Mutating a nanobody against a bacterial HEPN domain protein

The target is a bacterial HEPN domain-containing protein: MKEFAATEWQRALRTLASGSQLVDTDPDSAASRAYYAAFHALTALFALRGQTFSKHSALRGALHRELIKTGQWSADIGRSYDFLIDMRETGDYGGLISVSQNDAGMALAKAESIIEAVKQYCPEFA

The starting nanobody, numbered sequentially along its chain: QVQLVESGGGLVQAGGSLRLSCAASGSTSSIFTMGWYRQAPGKQRELVAAIFSLGLIVYADSVKGRFTLSRDNAKNTVYLQMNSLKPEDTAVYYCNVLADRSYWGQGTQVTVSS

Here is the predicted structure of the unmutated complex.
Amino acid sequence: MKEFAATEWQRALRTLASGSQLVDTDPDSAASRAYYAAFHALTALFALRGQTFSKHSALRGALHRELIKTGQWSADIGRSYDFLIDMRETGDYGGLISVSQNDAGMALAKAESIIEAVKQYCPEFA
Amino acid sequence: QVQLVESGGGLVQAGGSLRLSCAASGSTSSIFTMGWYRQAPGKQRELVAAIFSLGLIVYADSVKGRFTLSRDNAKNTVYLQMNSLKPEDTAVYYCNVLADRSYWGQGTQVTVSS
Repeated sequence: MKEFAATEWQRALRTLASGSQLVDTDPDSAASRAYYAAFHALTALFALRGQTFSKHSALRGALHRELIKTGQWSADIGRSYDFLIDMRETGDYGGLISVSQNDAGMALAKAESIIEAVKQYCPEFA
Repeated sequence: QVQLVESGGGLVQAGGSLRLSCAASGSTSSIFTMGWYRQAPGKQRELVAAIFSLGLIVYADSVKGRFTLSRDNAKNTVYLQMNSLKPEDTAVYYCNVLADRSYWGQGTQVTVSS
């Protein structure tokens, strides 16, 4: 059975919940958790398709090439994932700019939208 | 600003059931997450279940299949149906709402006796 995909899916859900607890007190970490929640959900989707990736950029490439450019998902989903990448990079290297509470909340909302799109695309995650 | 009213809780024997409720009032239009956390003495607070704005529900592994979270959107109220209760479910249960900021209920004790 597809145990790896199921594990990644549950990790996505728990990571989203963890990030939501950090918005008020640690927006940088909340934004990072939002990114990883979306990353784990997409990892689960592609694992069901027999694909795994050694690099985060390869996963991003597969999202855009296989789901966005094909028209299966709206371009808004791709922009949401790219926003999450930008927020994670800002939070991880935060010497110049830290993530605002508002942007962390927006990151969590965008992560939820991506996770919901995966759920709708993959009935296995119902 | 958001105000929370929790109800339910109490003492129940192992195998029993309880239903918790949490009603949010005030500035509720921006609610992103509603849910339940619990904390046993000497332990860190842990997620029990949360429902997100688009309807996605997350459960802790330890309660999955036994607890059910539901939401009445018209009343901004969530319910936690707790079935097949075990002594390890004994904790203070806190309602949590994330909106413009995080809001916490005062907590309700759930005690499961063997």

All structures and effects on binding described here come from calculation, and none has been measured.

Mutant 1. Thr33Ser removes a methyl group from a CDR1 residue that only grazes target Ser20. Predicted affinity decreases sharply, and no reliable binding pose emerges. So faint a contact does not explain the loss, though the branched threonine may help shape the loop. The starting design remains the template.

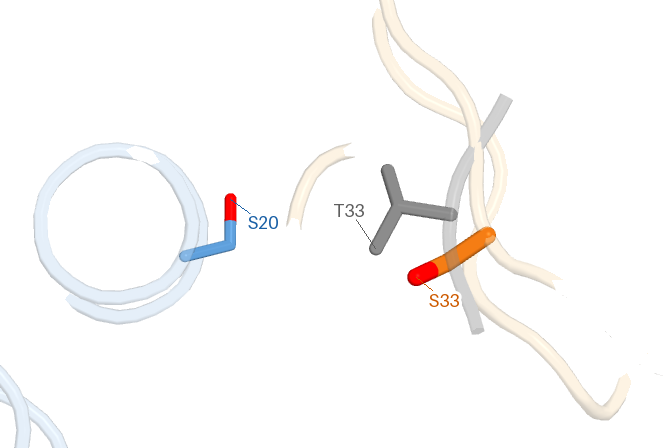
Thr33Ser overlaid on the earlier pose near target Ser20, with the old side chain gray, the new one orange and target residues blue. Each close-up shows one of several predicted models, with close polar atoms joined by dashes; the discussion ignores those that don't recur across predictions.

Mutant 2. Phe32Arg replaces a CDR1 ring that rests on target Leu108, Ala109 and Glu112. The calculation favors the mutant, which becomes the template. Arg32 only brushes target Val23 and Gly105, so its contacts offer little explanation. A flexible, charged side chain may simply be easier to accommodate here.

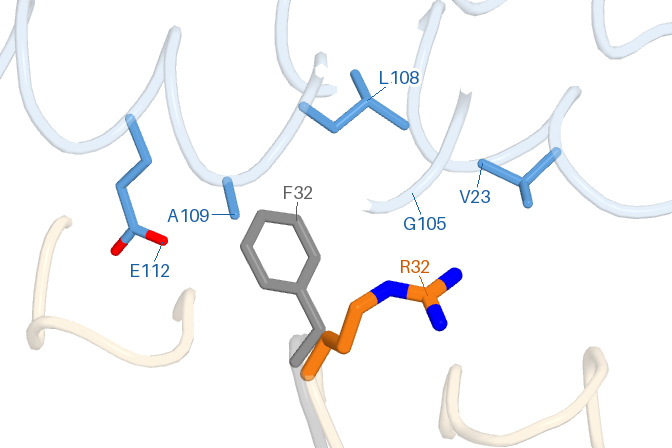
Phe32Arg with target Val23, Gly105, Leu108, Ala109 and Glu112.

Mutant 3. Leu98Gly deletes a CDR3 side chain that lies against target Ser20. The predicted loss is large, and the nanobody can no longer be placed with confidence. Glycine probably leaves a gap against the target helix and loosens the loop. The template keeps its leucine.

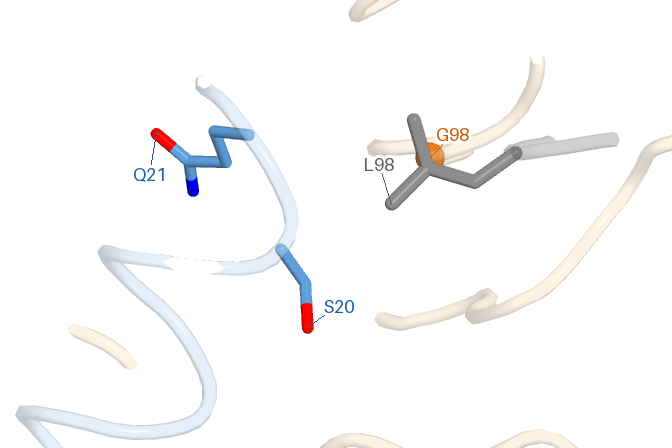
Leu98Gly with target Ser20 and Gln21.

Mutant 4. Leu98Phe puts an aromatic ring in place of the same leucine on target Ser20. Predicted affinity increases, and this mutant is the new template. The pose shifts, and Phe98 meets target Val23, Gln101 and Gly105. Binder Arg32 gains a hydrogen bond to target Asn102, while framework Tyr37 trades its bond to target Gln21 for one to the backbone of target Ser20. The broader hydrophobic side chain seems to fill the space better.

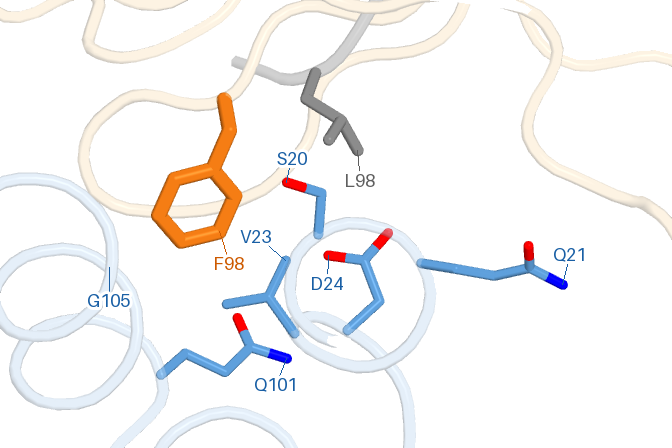
Leu98Phe with target Ser20, Gln21, Val23, Asp24, Gln101 and Gly105.

Mutant 5. Leu54Tyr alters a CDR2 residue that contacts target Glu112, Ser113 and Glu116 and hydrogen-bonds to Glu112 through its backbone. The mutant is far inferior by the score and is set aside. Tyr54 keeps most of these contacts, but the pose moves. Binder Arg32 leaves target Asn102 and Gly105 for a salt bridge with Glu112, and binder Tyr37 switches its backbone partner to target Ala17. Fitting the ring into this template may force a costly rearrangement.

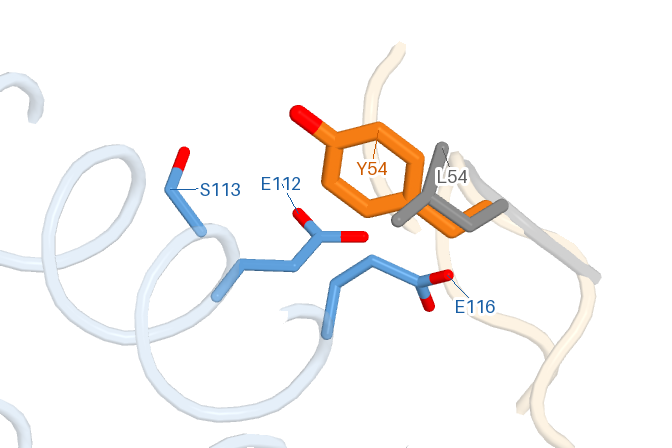
Leu54Tyr with target Glu112, Ser113 and Glu116, the old binder overlaid on the new pose.

Mutant 6. Gly55Leu + Leu56Ala + Val58Thr + Ser102Asn changes CDR2 and CDR3 together. In the template, the backbones of Gly55 and Leu56 hydrogen-bond to target Glu112, and Leu56 also lies on target Ile115 and Glu116. Val58 contacts target Leu16 and Ala17, and Ser102 bonds to target Asp24. The calculation strongly disfavors the set, and the template stands. In a shifted pose, Leu55 has no stable partner, Ala56 moves to target Leu13 and Lys119, Thr58 bonds to target Gln10, and the binder's Asn102 bonds to target Ser20 and Gln21. Losing both backbone bonds to Glu112 may matter, but no single mutation can be blamed.

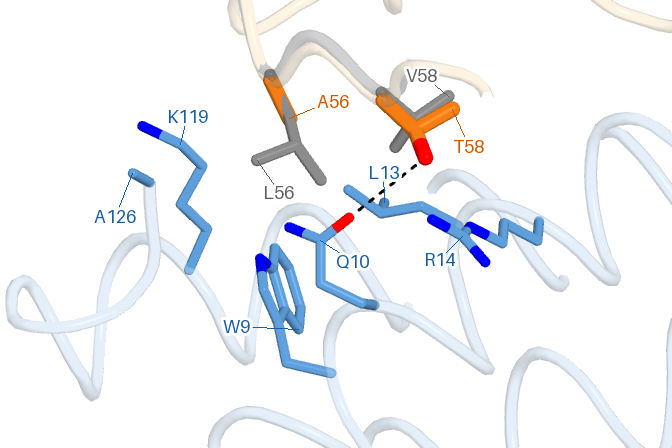
Leu56Ala and Val58Thr with target Trp9, Gln10, Leu13, Arg14, Lys119 and Ala126, the old binder overlaid on the new pose.

Mutant 7. Arg32Gln + Phe52Leu + Ser53Ile + Asp100Phe spans all three loops. Arg32 bonds to target Asn102 and touches Gly105 and Met106, while Phe52 sits on target Leu16, Leu108 and Glu112. Ser53 lightly touches target Glu112, as Asp100 does target Gln101 and Asn102. A large predicted loss follows, with no dependable pose, and the mutations are dropped. Shrinking Phe52 could weaken hydrophobic packing, although its effect cannot be separated from the others.

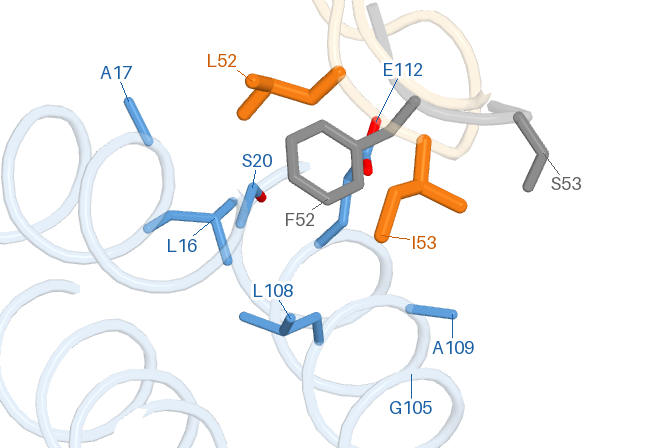
Phe52Leu and Ser53Ile with target Leu16, Ala17, Ser20, Gly105, Leu108, Ala109 and Glu112.

Mutant 8. Leu56Gln + Asn96Gly + Asp100Gln + Ser102Ala combines one CDR2 mutation with three in CDR3. Leu56 lies along target Glu112, Ile115 and Glu116, and Asn96 has no lasting contact. Asp100 skims target Gln101 and Asn102, and Ser102 bonds to target Asp24. The mutant is superior by the score, so all four enter the template. The pose shifts, leaving Gln56 loosely against target Trp9, Leu13, Lys119 and Ala126, and Gln100 near target Gly105. Gly96 makes no steady contact, and Ala102 holds Asp24 through its backbone. Binder Arg32 now lies across target Leu108 and Ala109 and forms a salt bridge with Glu112. The gain may come from this reseating or from removing a negative charge near an acidic surface, but the credit belongs to the set.

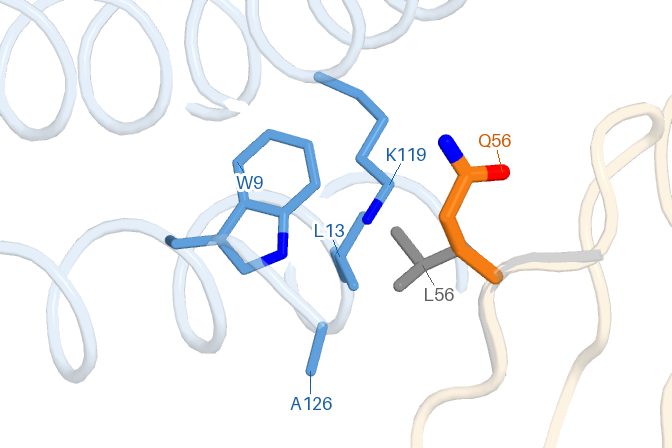
Leu56Gln with target Trp9, Leu13, Lys119 and Ala126, the old binder overlaid on the new pose.

Mutant 9. Phe98Leu restores the original residue where the ring now covers target Ser20 and Gln21. Predicted affinity decreases steeply and the pose becomes uncertain, so Phe98 stays. Leucine did support a pose in the starting design, which suggests that the remodelled interface depends more heavily on the ring.

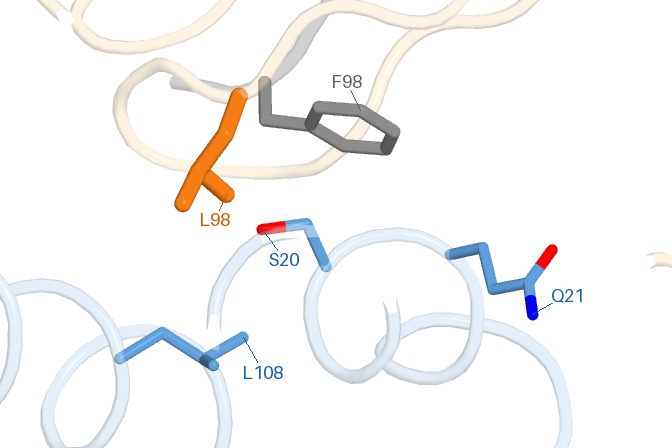
Phe98Leu with target Ser20, Gln21 and Leu108.

Mutant 10. Ala102Pro changes the CDR3 residue whose backbone bonds to target Asp24. The score is essentially unchanged, and the template keeps alanine. Proline, which has no amide hydrogen to donate, instead nestles against target Val23 and Asp24. This packing may offset the missing bond and the lost contacts of binder Arg32 with target Leu108 and binder Leu47 with target Arg14.

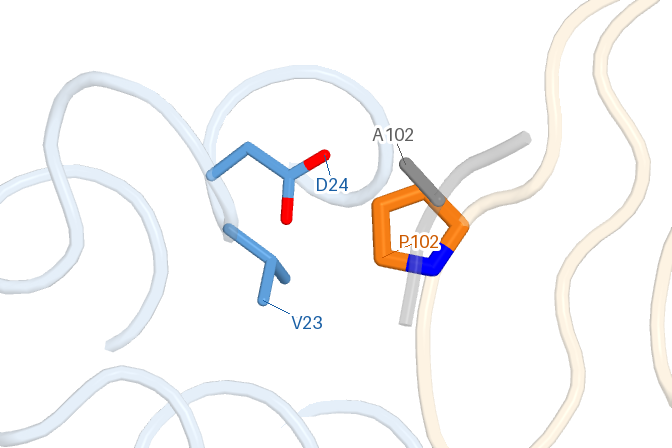
Ala102Pro with target Val23 and Asp24.

Mutant 11. Arg32Asn shortens and neutralizes the side chain that crosses target Leu108 and Ala109 to pair with Glu112. The result is a predicted loss, and arginine is retained. Asn32 scarcely reaches Ala109 and Glu112. In this pose, both length and positive charge appear useful.

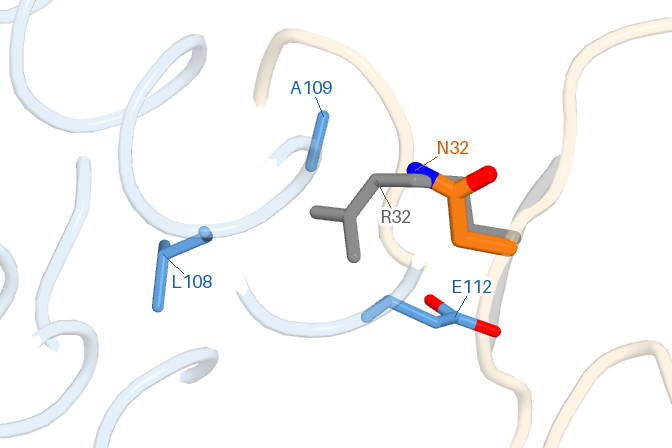
Arg32Asn with target Leu108, Ala109 and Glu112.

Mutant 12. Thr33Arg replaces a threonine that now hydrogen-bonds to target Glu112. The calculation disfavors it, leaving the template as it is. Arg33 contacts target Leu16, bonds to Ser20 and forms a salt bridge with Glu112. However, binder Arg32 gives up Leu108, Ala109 and Glu112 and turns to target Ser113 and Glu116. The new arginine seems to displace its neighbor from a better position.

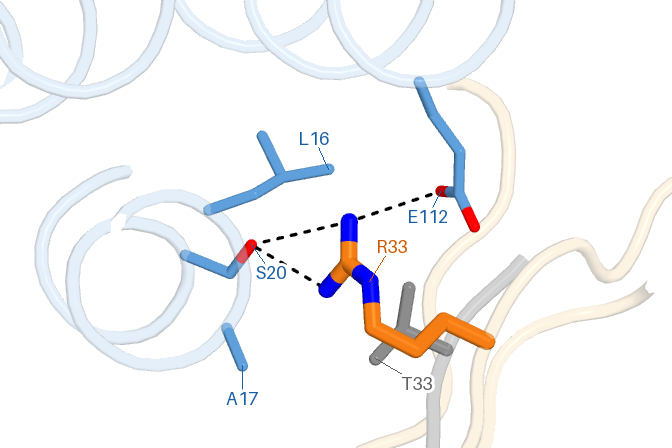
Thr33Arg with target Leu16, Ala17, Ser20 and Glu112.

Mutant 13. Val58Met lengthens a CDR2 side chain lying on target Leu13 and Arg14. This mutant is much inferior by the score and is discarded. Met58 touches the same two residues, so the contacts do not account for the drop. Compact, branched valine may fit more snugly than flexible methionine.

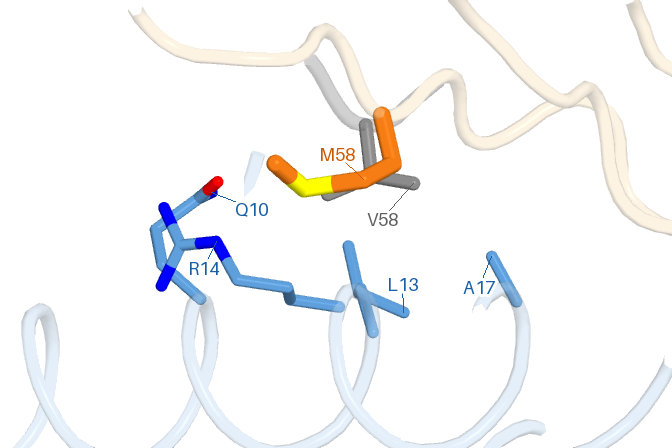
Val58Met with target Gln10, Leu13, Arg14 and Ala17.

Mutant 14. Ile57Met changes a CDR2 residue in marginal contact with target Leu13. Predicted affinity holds about level, and isoleucine stays. Met57 is just as peripheral, which probably explains the indifference.

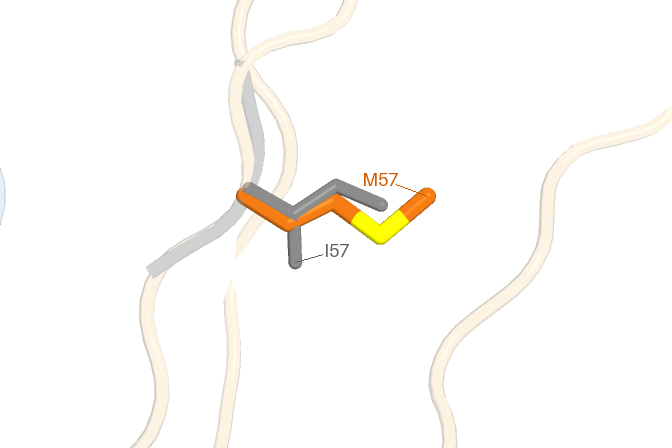
Ile57Met, with no target residue close enough to be drawn.

Mutant 15. Tyr59Asp places an acid in CDR2 where tyrosine just reaches target Arg14. The calculation shows no real preference, so the template is unchanged. Asp59 bonds to Arg14 through its backbone without forming a salt bridge, while binder Leu47 loses contact with that arginine. The two effects may cancel.

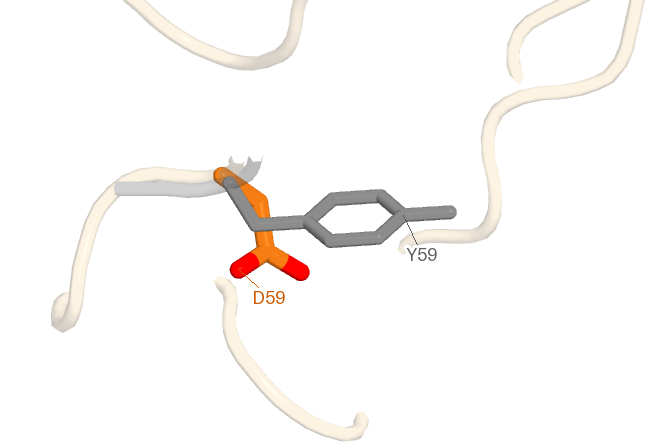
Tyr59Asp, with no target residue near enough to be shown.

Mutant 16. Leu54Tyr repeats the mutation of mutant 5 in the current template, where Leu54 rests only on target Glu116. Predicted affinity increases, and the tyrosine is kept. Its ring spreads over target Glu112, Glu116 and Lys119. Binder Gln56 gains hydrogen bonds to target Lys119 and the backbone of Ala126, and framework Lys64 gains one to target Gln10. The mutations of mutant 8 have apparently seated the nanobody so that the ring fits without another shift. A mutation rejected in one template can therefore be worth retesting once the pose changes.

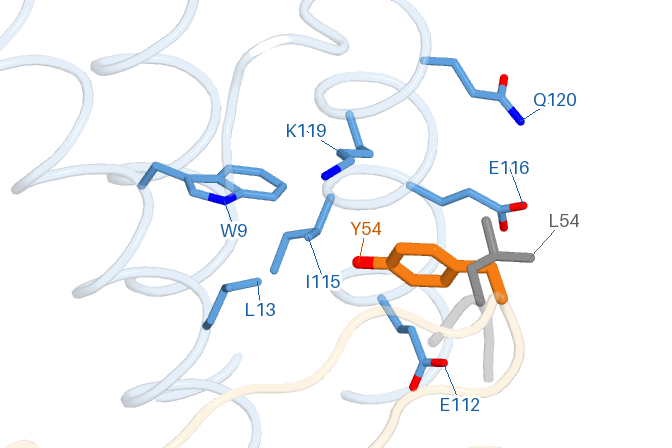
Leu54Tyr with target Trp9, Leu13, Glu112, Ile115, Glu116, Lys119 and Gln120.

Mutant 16 is the best design overall, far superior to the start by the score and with a confidently modelled interface. It carries Phe32Arg + Leu54Tyr + Leu56Gln + Asn96Gly + Leu98Phe + Asp100Gln + Ser102Ala.

Its sequence is: QVQLVESGGGLVQAGGSLRLSCAASGSTSSIRTMGWYRQAPGKQRELVAAIFSYGQIVYADSVKGRFTLSRDNAKNTVYLQMNSLKPEDTAVYYCGVFAQRAYWGQGTQVTVSS

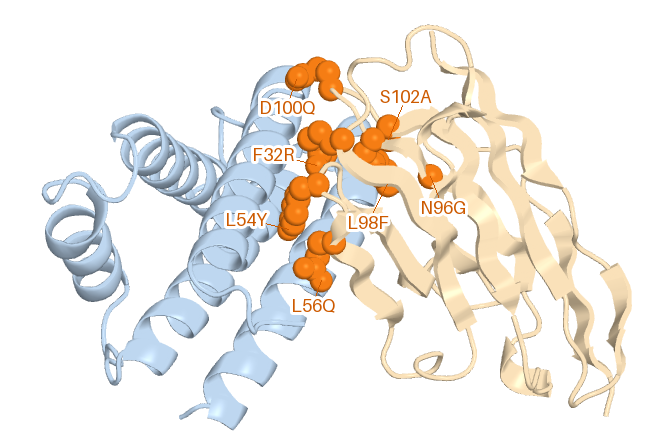
The final complex, with the target pale blue, the binder pale orange and side chains that differ from the start as orange spheres.

The predictions favor a binder that covers the target's helical face with aromatic rings and answers its charges with polar groups. They favor Phe98 against target Ser20 and Gln21 and, in the final pose, Tyr54 across target Glu112, Glu116 and Lys119. Binder Phe52 covers target Leu13, Leu16 and Ala17, with compact Val58 on target Leu13 and Arg14. Target Glu112 is the polar hub, held by the binder's long, positive Arg32 and the small hydroxyl residues Thr33 and Ser53.

At the edges of the model, binder Asp61 pairs with target Arg14, binder Arg101 with target Asp24, and binder Gln56 with target Lys119, although none of these is tested alone. Binder positions 57, 59 and 102 tolerate the single substitutions tried. The calculations argue against a smaller side chain at 98, a short neutral one at 32, serine or arginine at 33, and methionine at 58.